# Varying a nanobody against a RelE/ParE family toxin

The target is a RelE/ParE family toxin from a type II toxin-antitoxin system of Sphingomonadales.

Target sequence: MKTYRIVWRSRAEAQLLALYDWIADQADPQTAFAYTSAIEAHTAKLTTFPERGTPRDDIASGVRTVPYRRRTIIAYRVLESEVEVLSLVHGGQTFASMFDD

Starting nanobody (VHH): QVQLQESGGGLVQAGGSLRLSCAASGRTDLIWGHGWYRQAPGKEREFVATILLTGLTKYADSVKGRFTISRDNAKNTVYLQMNSLKPEDTAVYYCAAVVVDPDEDTDELIVETYWGQGTQVTVSS

Structure prediction before any mutation:
Amino acid sequence: MKTYRIVWRSRAEAQLLALYDWIADQADPQTAFAYTSAIEAHTAKLTTFPERGTPRDDIASGVRTVPYRRRTIIAYRVLESEVEVLSLVHGGQTFASMFDD
Amino acid sequence: QVQLQESGGGLVQAGGSLRLSCAASGRTDLIWGHGWYRQAPGKEREFVATILLTGLTKYADSVKGRFTISRDNAKNTVYLQMNSLKPEDTAVYYCAAVVVDPDEDTDELIVETYWGQGTQVTVSS
Repeated sequence: MKTYRIVWRSRAEAQLLALYDWIADQADPQTAFAYTSAIEAHTAKLTTFPERGTPRDDIASGVRTVPYRRRTIIAYRVLESEVEVLSLVHGGQTFASMFDD
Repeated sequence: QVQLQESGGGLVQAGGSLRLSCAASGRTDLIWGHGWYRQAPGKEREFVATILLTGLTKYADSVKGRFTISRDNAKNTVYLQMNSLKPEDTAVYYCAAVVVDPDEDTDELIVETYWGQGTQVTVSS
């Protein structure tokens, strides 16, 4: 079974931190800690069979998404030996433009 | 199935430094986040710092610039470097870990937070 290394791009990392801040403010830091850690664990499942995610070529060529708890959407791209985590969207937010034309 | 053991607490003068360690054992492959919390007498447990498996960190405002969380994956150990200590930092410090385990019947993720026993830090004026 082919395995992939999970690589988080800086935008996705910033979005994970922003989500932590938002949850810590809306609930508490312990809840934020658990939720964001679970997102990392859920994303790590993409080390195998990363093509399971929904194709979203409407966002950009080769992009796929997987949901977590129907509240967070993880956008990523499958490369030769890596899965690149591109963006996170929470609570019905749109994918901020990943394409500055 | 995860055990956490803190060490490195003690008595220190104000302005001094301490380094806390949290060694994890057991199913450490299921740990996806680490954190430090503290509890002073008569107060609720409060957040100090967290480090996610990706290396992203967060700090309570009261400790920013003075405390640094870090992780040594080879040793399954998380550290809290505490500099410029103040008497108000006096507390029992607890290590926390978020364990994420798939439910073998439903393929859902089971998320639990595990806590260490705590280590006392006392900062004298």

Residues are numbered sequentially along each chain, without an antibody numbering scheme.

The site is mostly helical. The nanobody's CDR2 lies against the target's Trp8, Phe33, Glu40 and the stretch from Glu13 to Asp21. Trp32 of CDR1 rests on the target helix between Ser37 and Ala44, CDR3 follows that helix and reaches Tyr68, and the framework covers the target's Pro29 and Gln30.

Every structure and effect reported here comes from a computed prediction of the complex, not from measurement. Each round tests one substitution against the parent sequence, the best design up to that point.

## CDR2 and the target's Glu40

Round 1 tests L53S in CDR2, where Leu53 meets the target only through a backbone hydrogen bond to Glu40. The variant ranks better and becomes the parent sequence. Serine keeps that bond and adds one from its hydroxyl to Glu40. A small polar side chain may suit this charged neighbor better than leucine does, though the new bond need not be the cause.

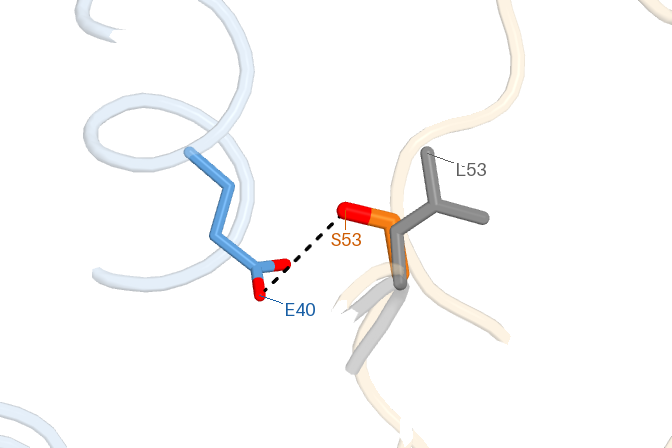
L53S beside the target's Glu40, with the old side chain in gray, the new one in orange and the target in blue. These views use one predicted model apiece and draw its polar contacts as dashes; the text counts only contacts that most of the models share.

Round 2 tries T54I. The binder's Thr54 touches the target's Trp8 and Glu40, bonding to the latter through both backbone and side chain. Predicted binding is unchanged, so threonine stays. Isoleucine preserves the packing and backbone bond but has no hydroxyl, and its extra nonpolar surface may just offset that loss.

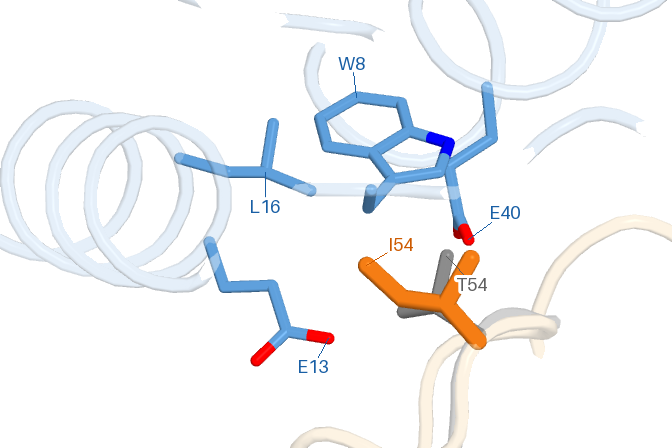
T54I with the target's Trp8, Glu13, Leu16 and Glu40.

In round 3, L52S replaces a leucine that lies against the target's Leu16 and Glu40. The substitution is predicted to boost binding and is carried forward. Ser52 trades that packing for a hydrogen bond to Glu40, perhaps also easing crowding. Elsewhere, the binder's Thr54 loses its Trp8 contact and its backbone bond to Glu40, and Asp107 in CDR3 loses a backbone bond to the target's Lys45.

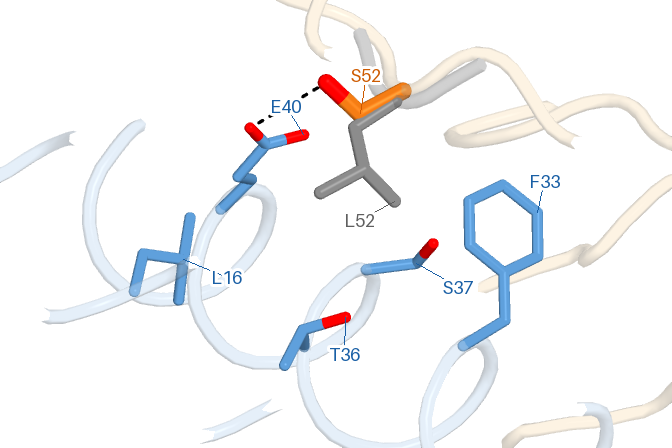
L52S among the target's Leu16, Phe33, Thr36, Ser37 and Glu40.

Round 4 makes I51L at a CDR2 residue that only grazes the target's Phe33. The change is predicted to be harmless but brings no gain, and Ile51 remains. Leucine is just as peripheral, so the target probably sees little difference.

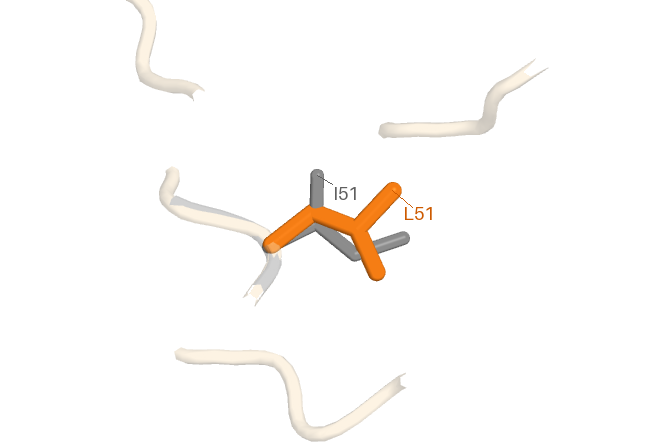
I51L, with no target residue near enough to be drawn.

Round 5 applies T54I to the parent sequence containing Ser52, in which Thr54 touches and hydrogen-bonds to the target's Glu40 alone. Predicted binding is improved, and Ile54 is adopted. It packs against Trp8 and Glu40 and restores the backbone bond to Glu40. In round 2, threonine already made these contacts, which likely explains why isoleucine added nothing then. A substitution's value can depend on its neighbors.

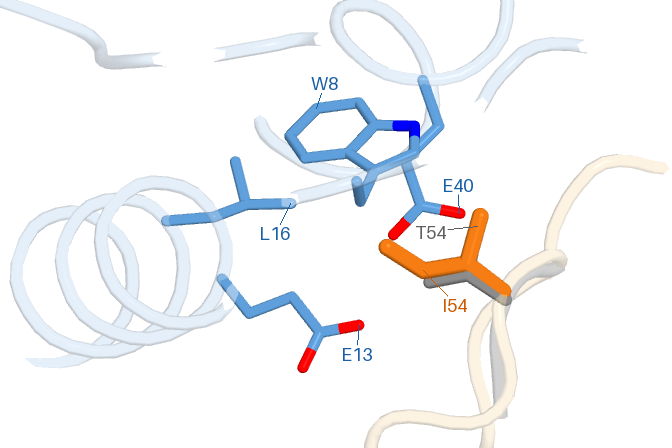
T54I shown against the target's Trp8, Glu13, Leu16 and Glu40.

## The flanks of the site: Asp21 and His42

Round 6 introduces K58R at the end of CDR2. Lys58 lies along the target's Leu17 and Tyr20 and forms a salt bridge with Asp21. The variant ranks about the same and is set aside. Arginine, also long and positively charged, reproduces these contacts and appears interchangeable with lysine.

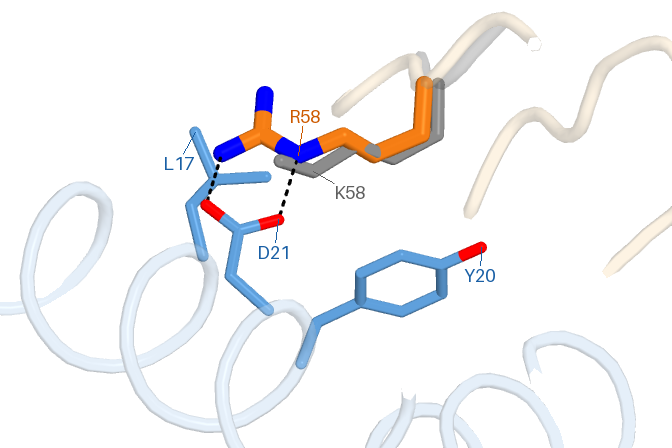
K58R next to the target's Leu17, Tyr20 and Asp21.

Round 7 moves to CDR3 with L109Y. Leu109 touches the target's His42 and makes a backbone hydrogen bond to Arg69. Predicted binding is unchanged, and the parent sequence stands. Tyrosine retains both contacts, hydrogen-bonds to His42 and reaches the target's Lys45 and Tyr68. The contacts do not explain why these additions bring no benefit.

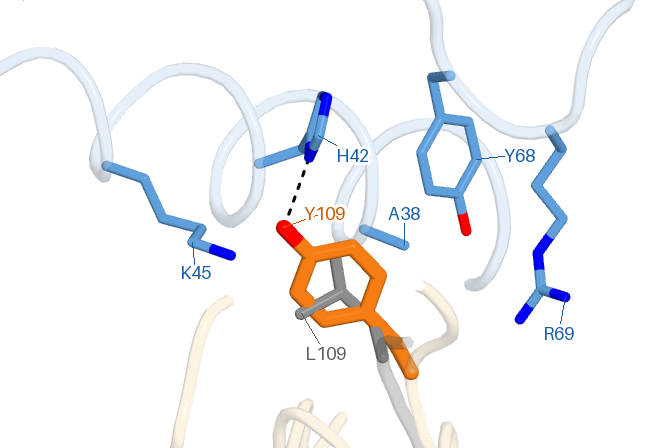
L109Y with the target's Ala38, His42, Lys45, Tyr68 and Arg69.

Round 8 shortens the same leucine beside His42 with L109V. This is predicted to be harmless, though it is not kept. Valine touches Tyr68 instead of His42. The backbone bond to Arg69 persists with leucine, tyrosine and valine, which may be why the side chain matters little.

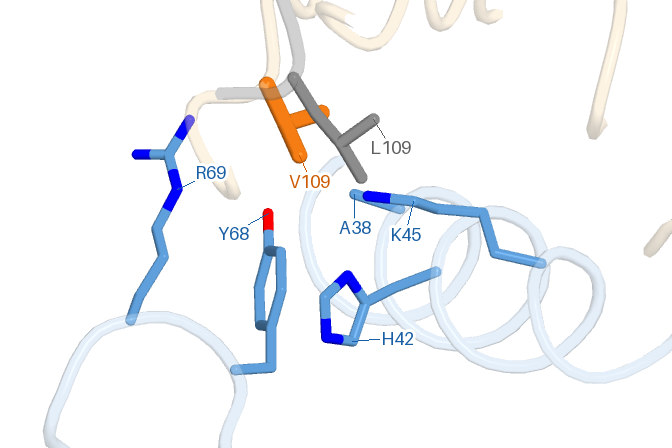
L109V with the target's Ala38, His42, Lys45, Tyr68 and Arg69.

## Near the aromatic rings of Trp8 and Phe33

In round 9, I54V removes one carbon from the binder side chain that rests on the target's Trp8 and Glu40. The substitution is predicted to diminish binding, so Ile54 is retained. Valine keeps the Glu40 contacts but no longer reaches Trp8, suggesting that isoleucine's extra length supplies useful nonpolar contact with the indole ring.

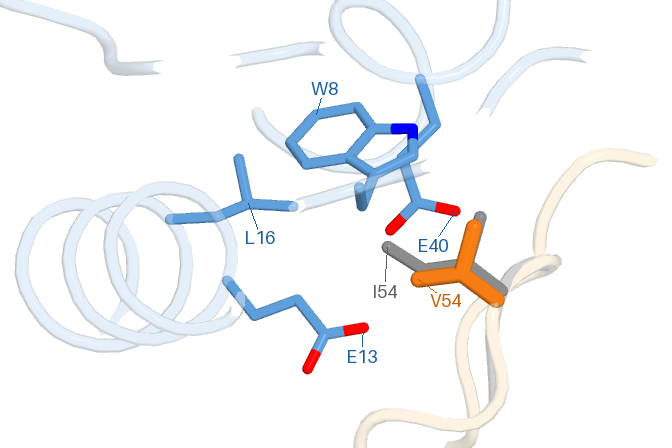
I54V near the target's Trp8, Glu13, Leu16 and Glu40.

Round 10 tests H34T in CDR1, where His34 makes only glancing contact with the target's Phe33. The variant ranks level with the parent sequence and is not adopted. Threonine is equally marginal, so this position probably contributes little directly.

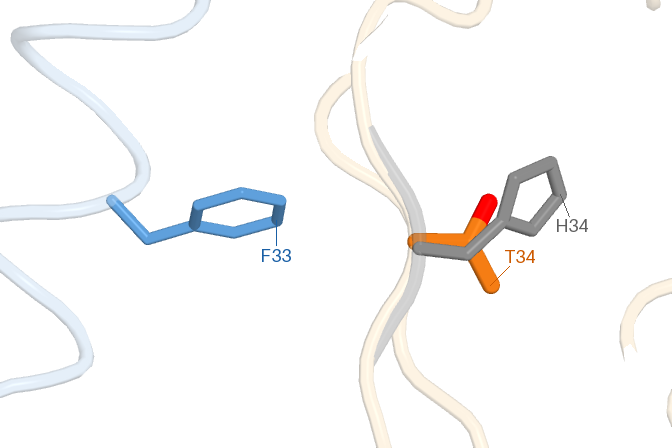
H34T beside the target's Phe33.

## Around the charges of Lys45 and Asp21

Round 11 makes D107G in CDR3. In the current parent sequence, Asp107 forms both a salt bridge and a backbone hydrogen bond with the target's Lys45. Predicted binding is unchanged, and aspartate stays. Glycine gives up both interactions, while the binder's Val111 gains contact with the target's Ala34. That may compensate, or the charge pair may be worth little in competition with water.

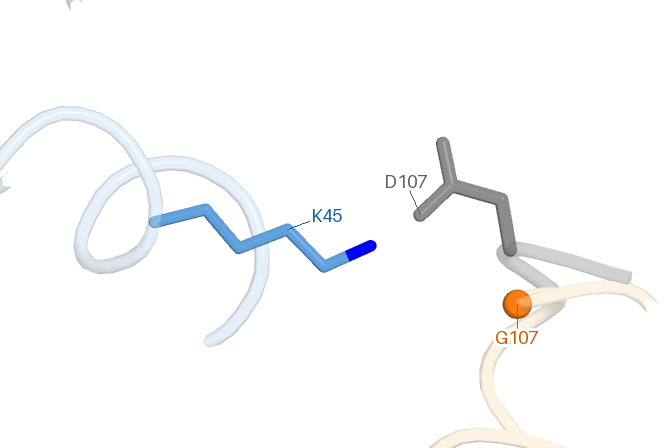
D107G beside the target's Lys45.

Round 12 tries K58N, replacing the binder lysine that spans the target's Leu17, Tyr20 and Asp21. The substitution is predicted to be neutral and is left behind. Asparagine touches only Tyr20, so the salt bridge and the Leu17 contact both appear dispensable.

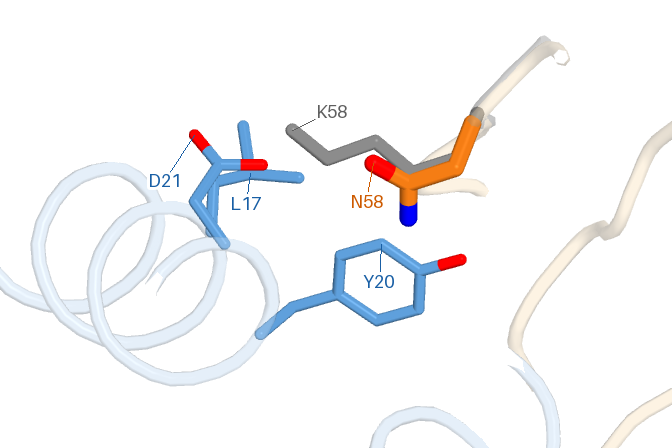
K58N with the target's Leu17, Tyr20 and Asp21.

In round 13, P102W alters a CDR3 proline that scarcely reaches the target's Lys45. The design ranks about the same, leaving Pro102 in place. Tryptophan does lie against Lys45, but covering a flexible, charged side chain probably offers little reward.

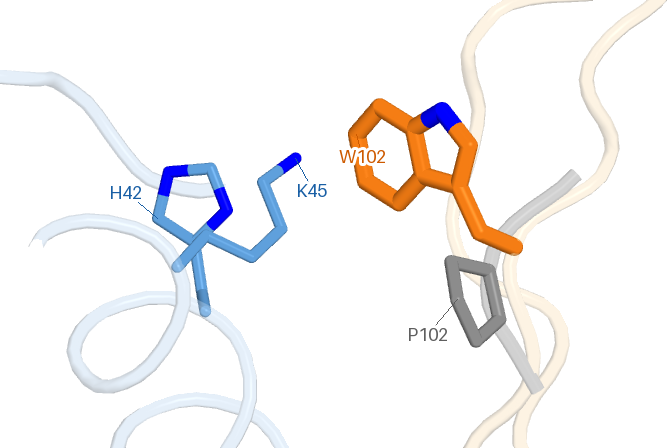
P102W near the target's His42 and Lys45.

## CDR2 between Phe33 and Glu40

Round 14 tests I51T at the binder isoleucine that just brushes the target's Phe33. It is predicted to destabilize the complex and is dropped. Threonine makes the same faint contact, so the interface offers no explanation. Since leucine is tolerated, a larger nonpolar residue here may support CDR2 from within the nanobody.

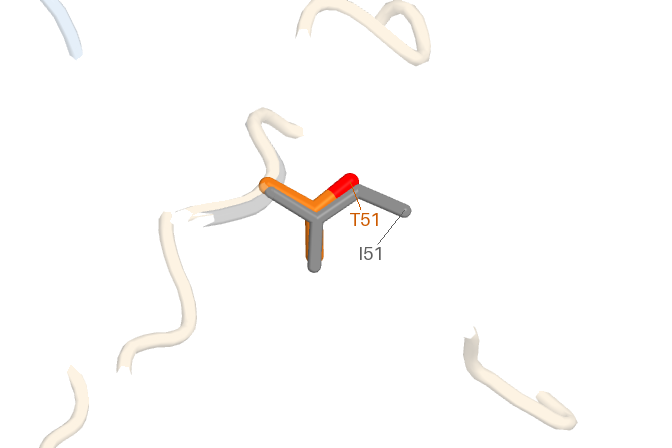
I51T, with no target residue close enough to appear.

Round 15 introduces S52H, replacing the binder serine whose only target contact is a hydrogen bond to Glu40. Predicted binding is reduced, and Ser52 stays. Histidine presses against the target's Phe33, Thr36 and Glu40 and hydrogen-bonds to Thr36 instead. The lost Glu40 bond or the ring's bulk could be responsible.

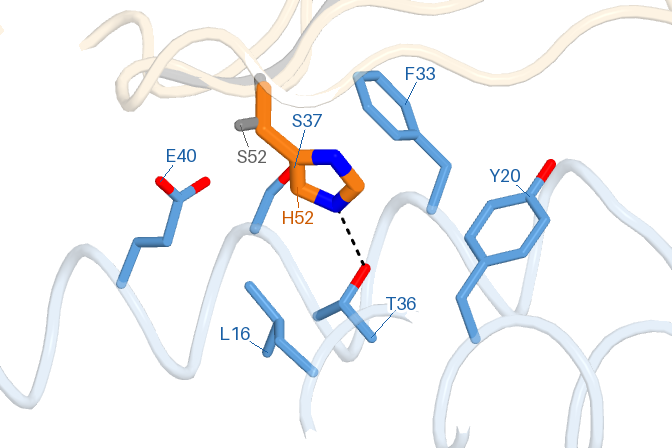
S52H among target residues including Phe33, Thr36 and Glu40.

Round 16 makes S53F, where the binder's Ser53 bonds to the target's Glu40 through both backbone and hydroxyl. The change is predicted to be harmless, and the parent sequence stands. Phenylalanine keeps only the backbone bond. The hydroxyl bond therefore seems inessential in this background, and it may not fully explain serine's advantage over leucine.

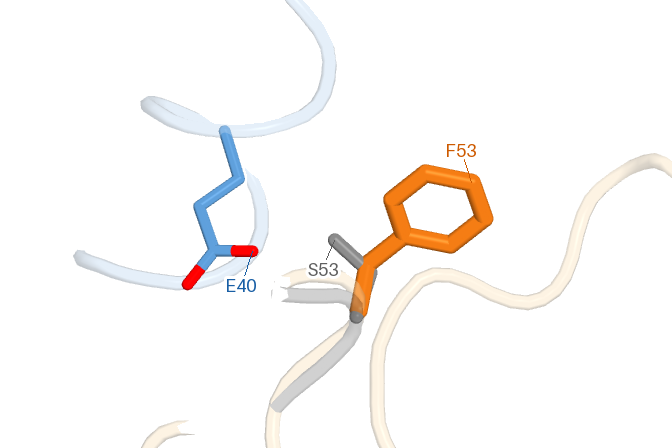
S53F beside the target's Glu40.

In round 17, S52R exchanges the binder's Ser52, hydrogen-bonded to Glu40, for a long, positive side chain. The variant ranks worse and is discarded. Arginine forms a salt bridge with the target's Glu40, bonds to Thr36 and touches Leu16, Phe33 and Glu40. Leucine, histidine and arginine differ chemically, yet all trail serine, which points to limited room.

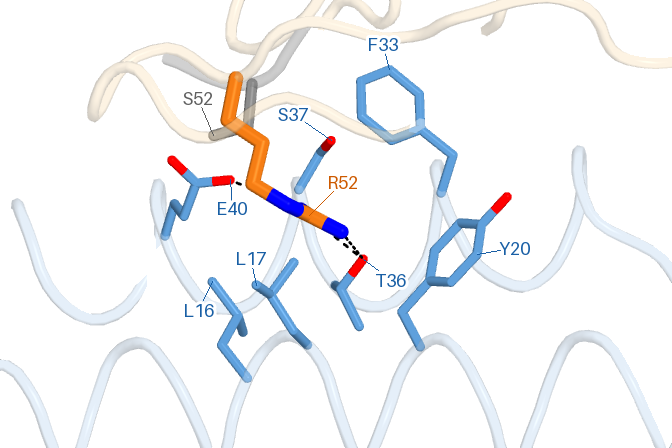
S52R among target residues including Leu16, Phe33, Thr36 and Glu40.

Round 18 tests S53T, adding a methyl group to the binder serine whose backbone and hydroxyl both engage the target's Glu40. The substitution is predicted to be harmful, so Ser53 remains. Threonine keeps both bonds, leaving the result unexplained by contacts. Because the larger phenylalanine is tolerated, branching next to the backbone is a likelier cause than size.

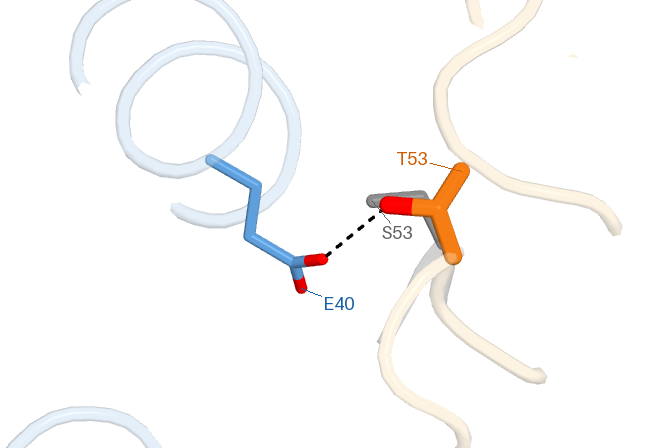
S53T beside the target's Glu40.

## The interface as a whole

The best design in the series carries L52S, L53S and T54I. It ranks far better than the start, and its interface is predicted with confidence.

Final sequence: QVQLQESGGGLVQAGGSLRLSCAASGRTDLIWGHGWYRQAPGKEREFVATISSIGLTKYADSVKGRFTISRDNAKNTVYLQMNSLKPEDTAVYYCAAVVVDPDEDTDELIVETYWGQGTQVTVSS

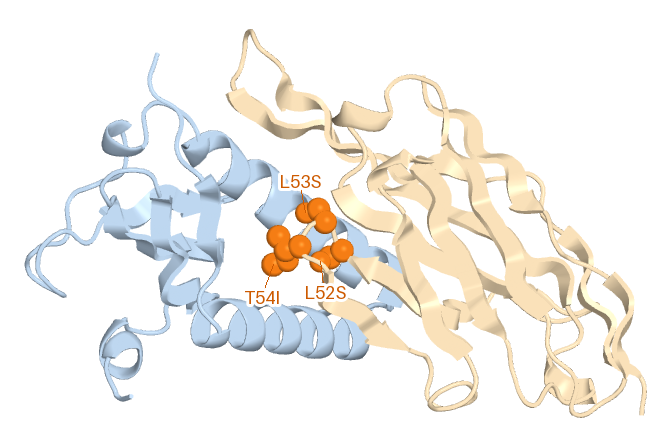
The final complex, with the target in pale blue, the binder in pale orange and side chains that differ from the start as orange spheres.

The predictions favor a binder whose CDR2 fits closely around the target's Glu40. At binder position 52 they prefer a small hydrogen-bonding serine, and at 53 serine or phenylalanine, both of which keep a backbone bond to Glu40. With Ser52 present, they favor a nonpolar residue at 54 long enough to reach the target's Trp8, such as isoleucine. Isoleucine or leucine suits position 51.

The binder's Trp32, Thr50, Leu56, Val98 and Val100, with framework residues Tyr37, Phe47 and Trp115, supply mostly aromatic and aliphatic packing along the target helices, although no round tests them. Positions 34, 58, 102, 107 and 109 accept the substitutions tried without predicted gain, even where a salt bridge is lost or contacts are added. The predictions disfavor bulky residues at 52, leucine or threonine at 53, valine at 54 and threonine at 51.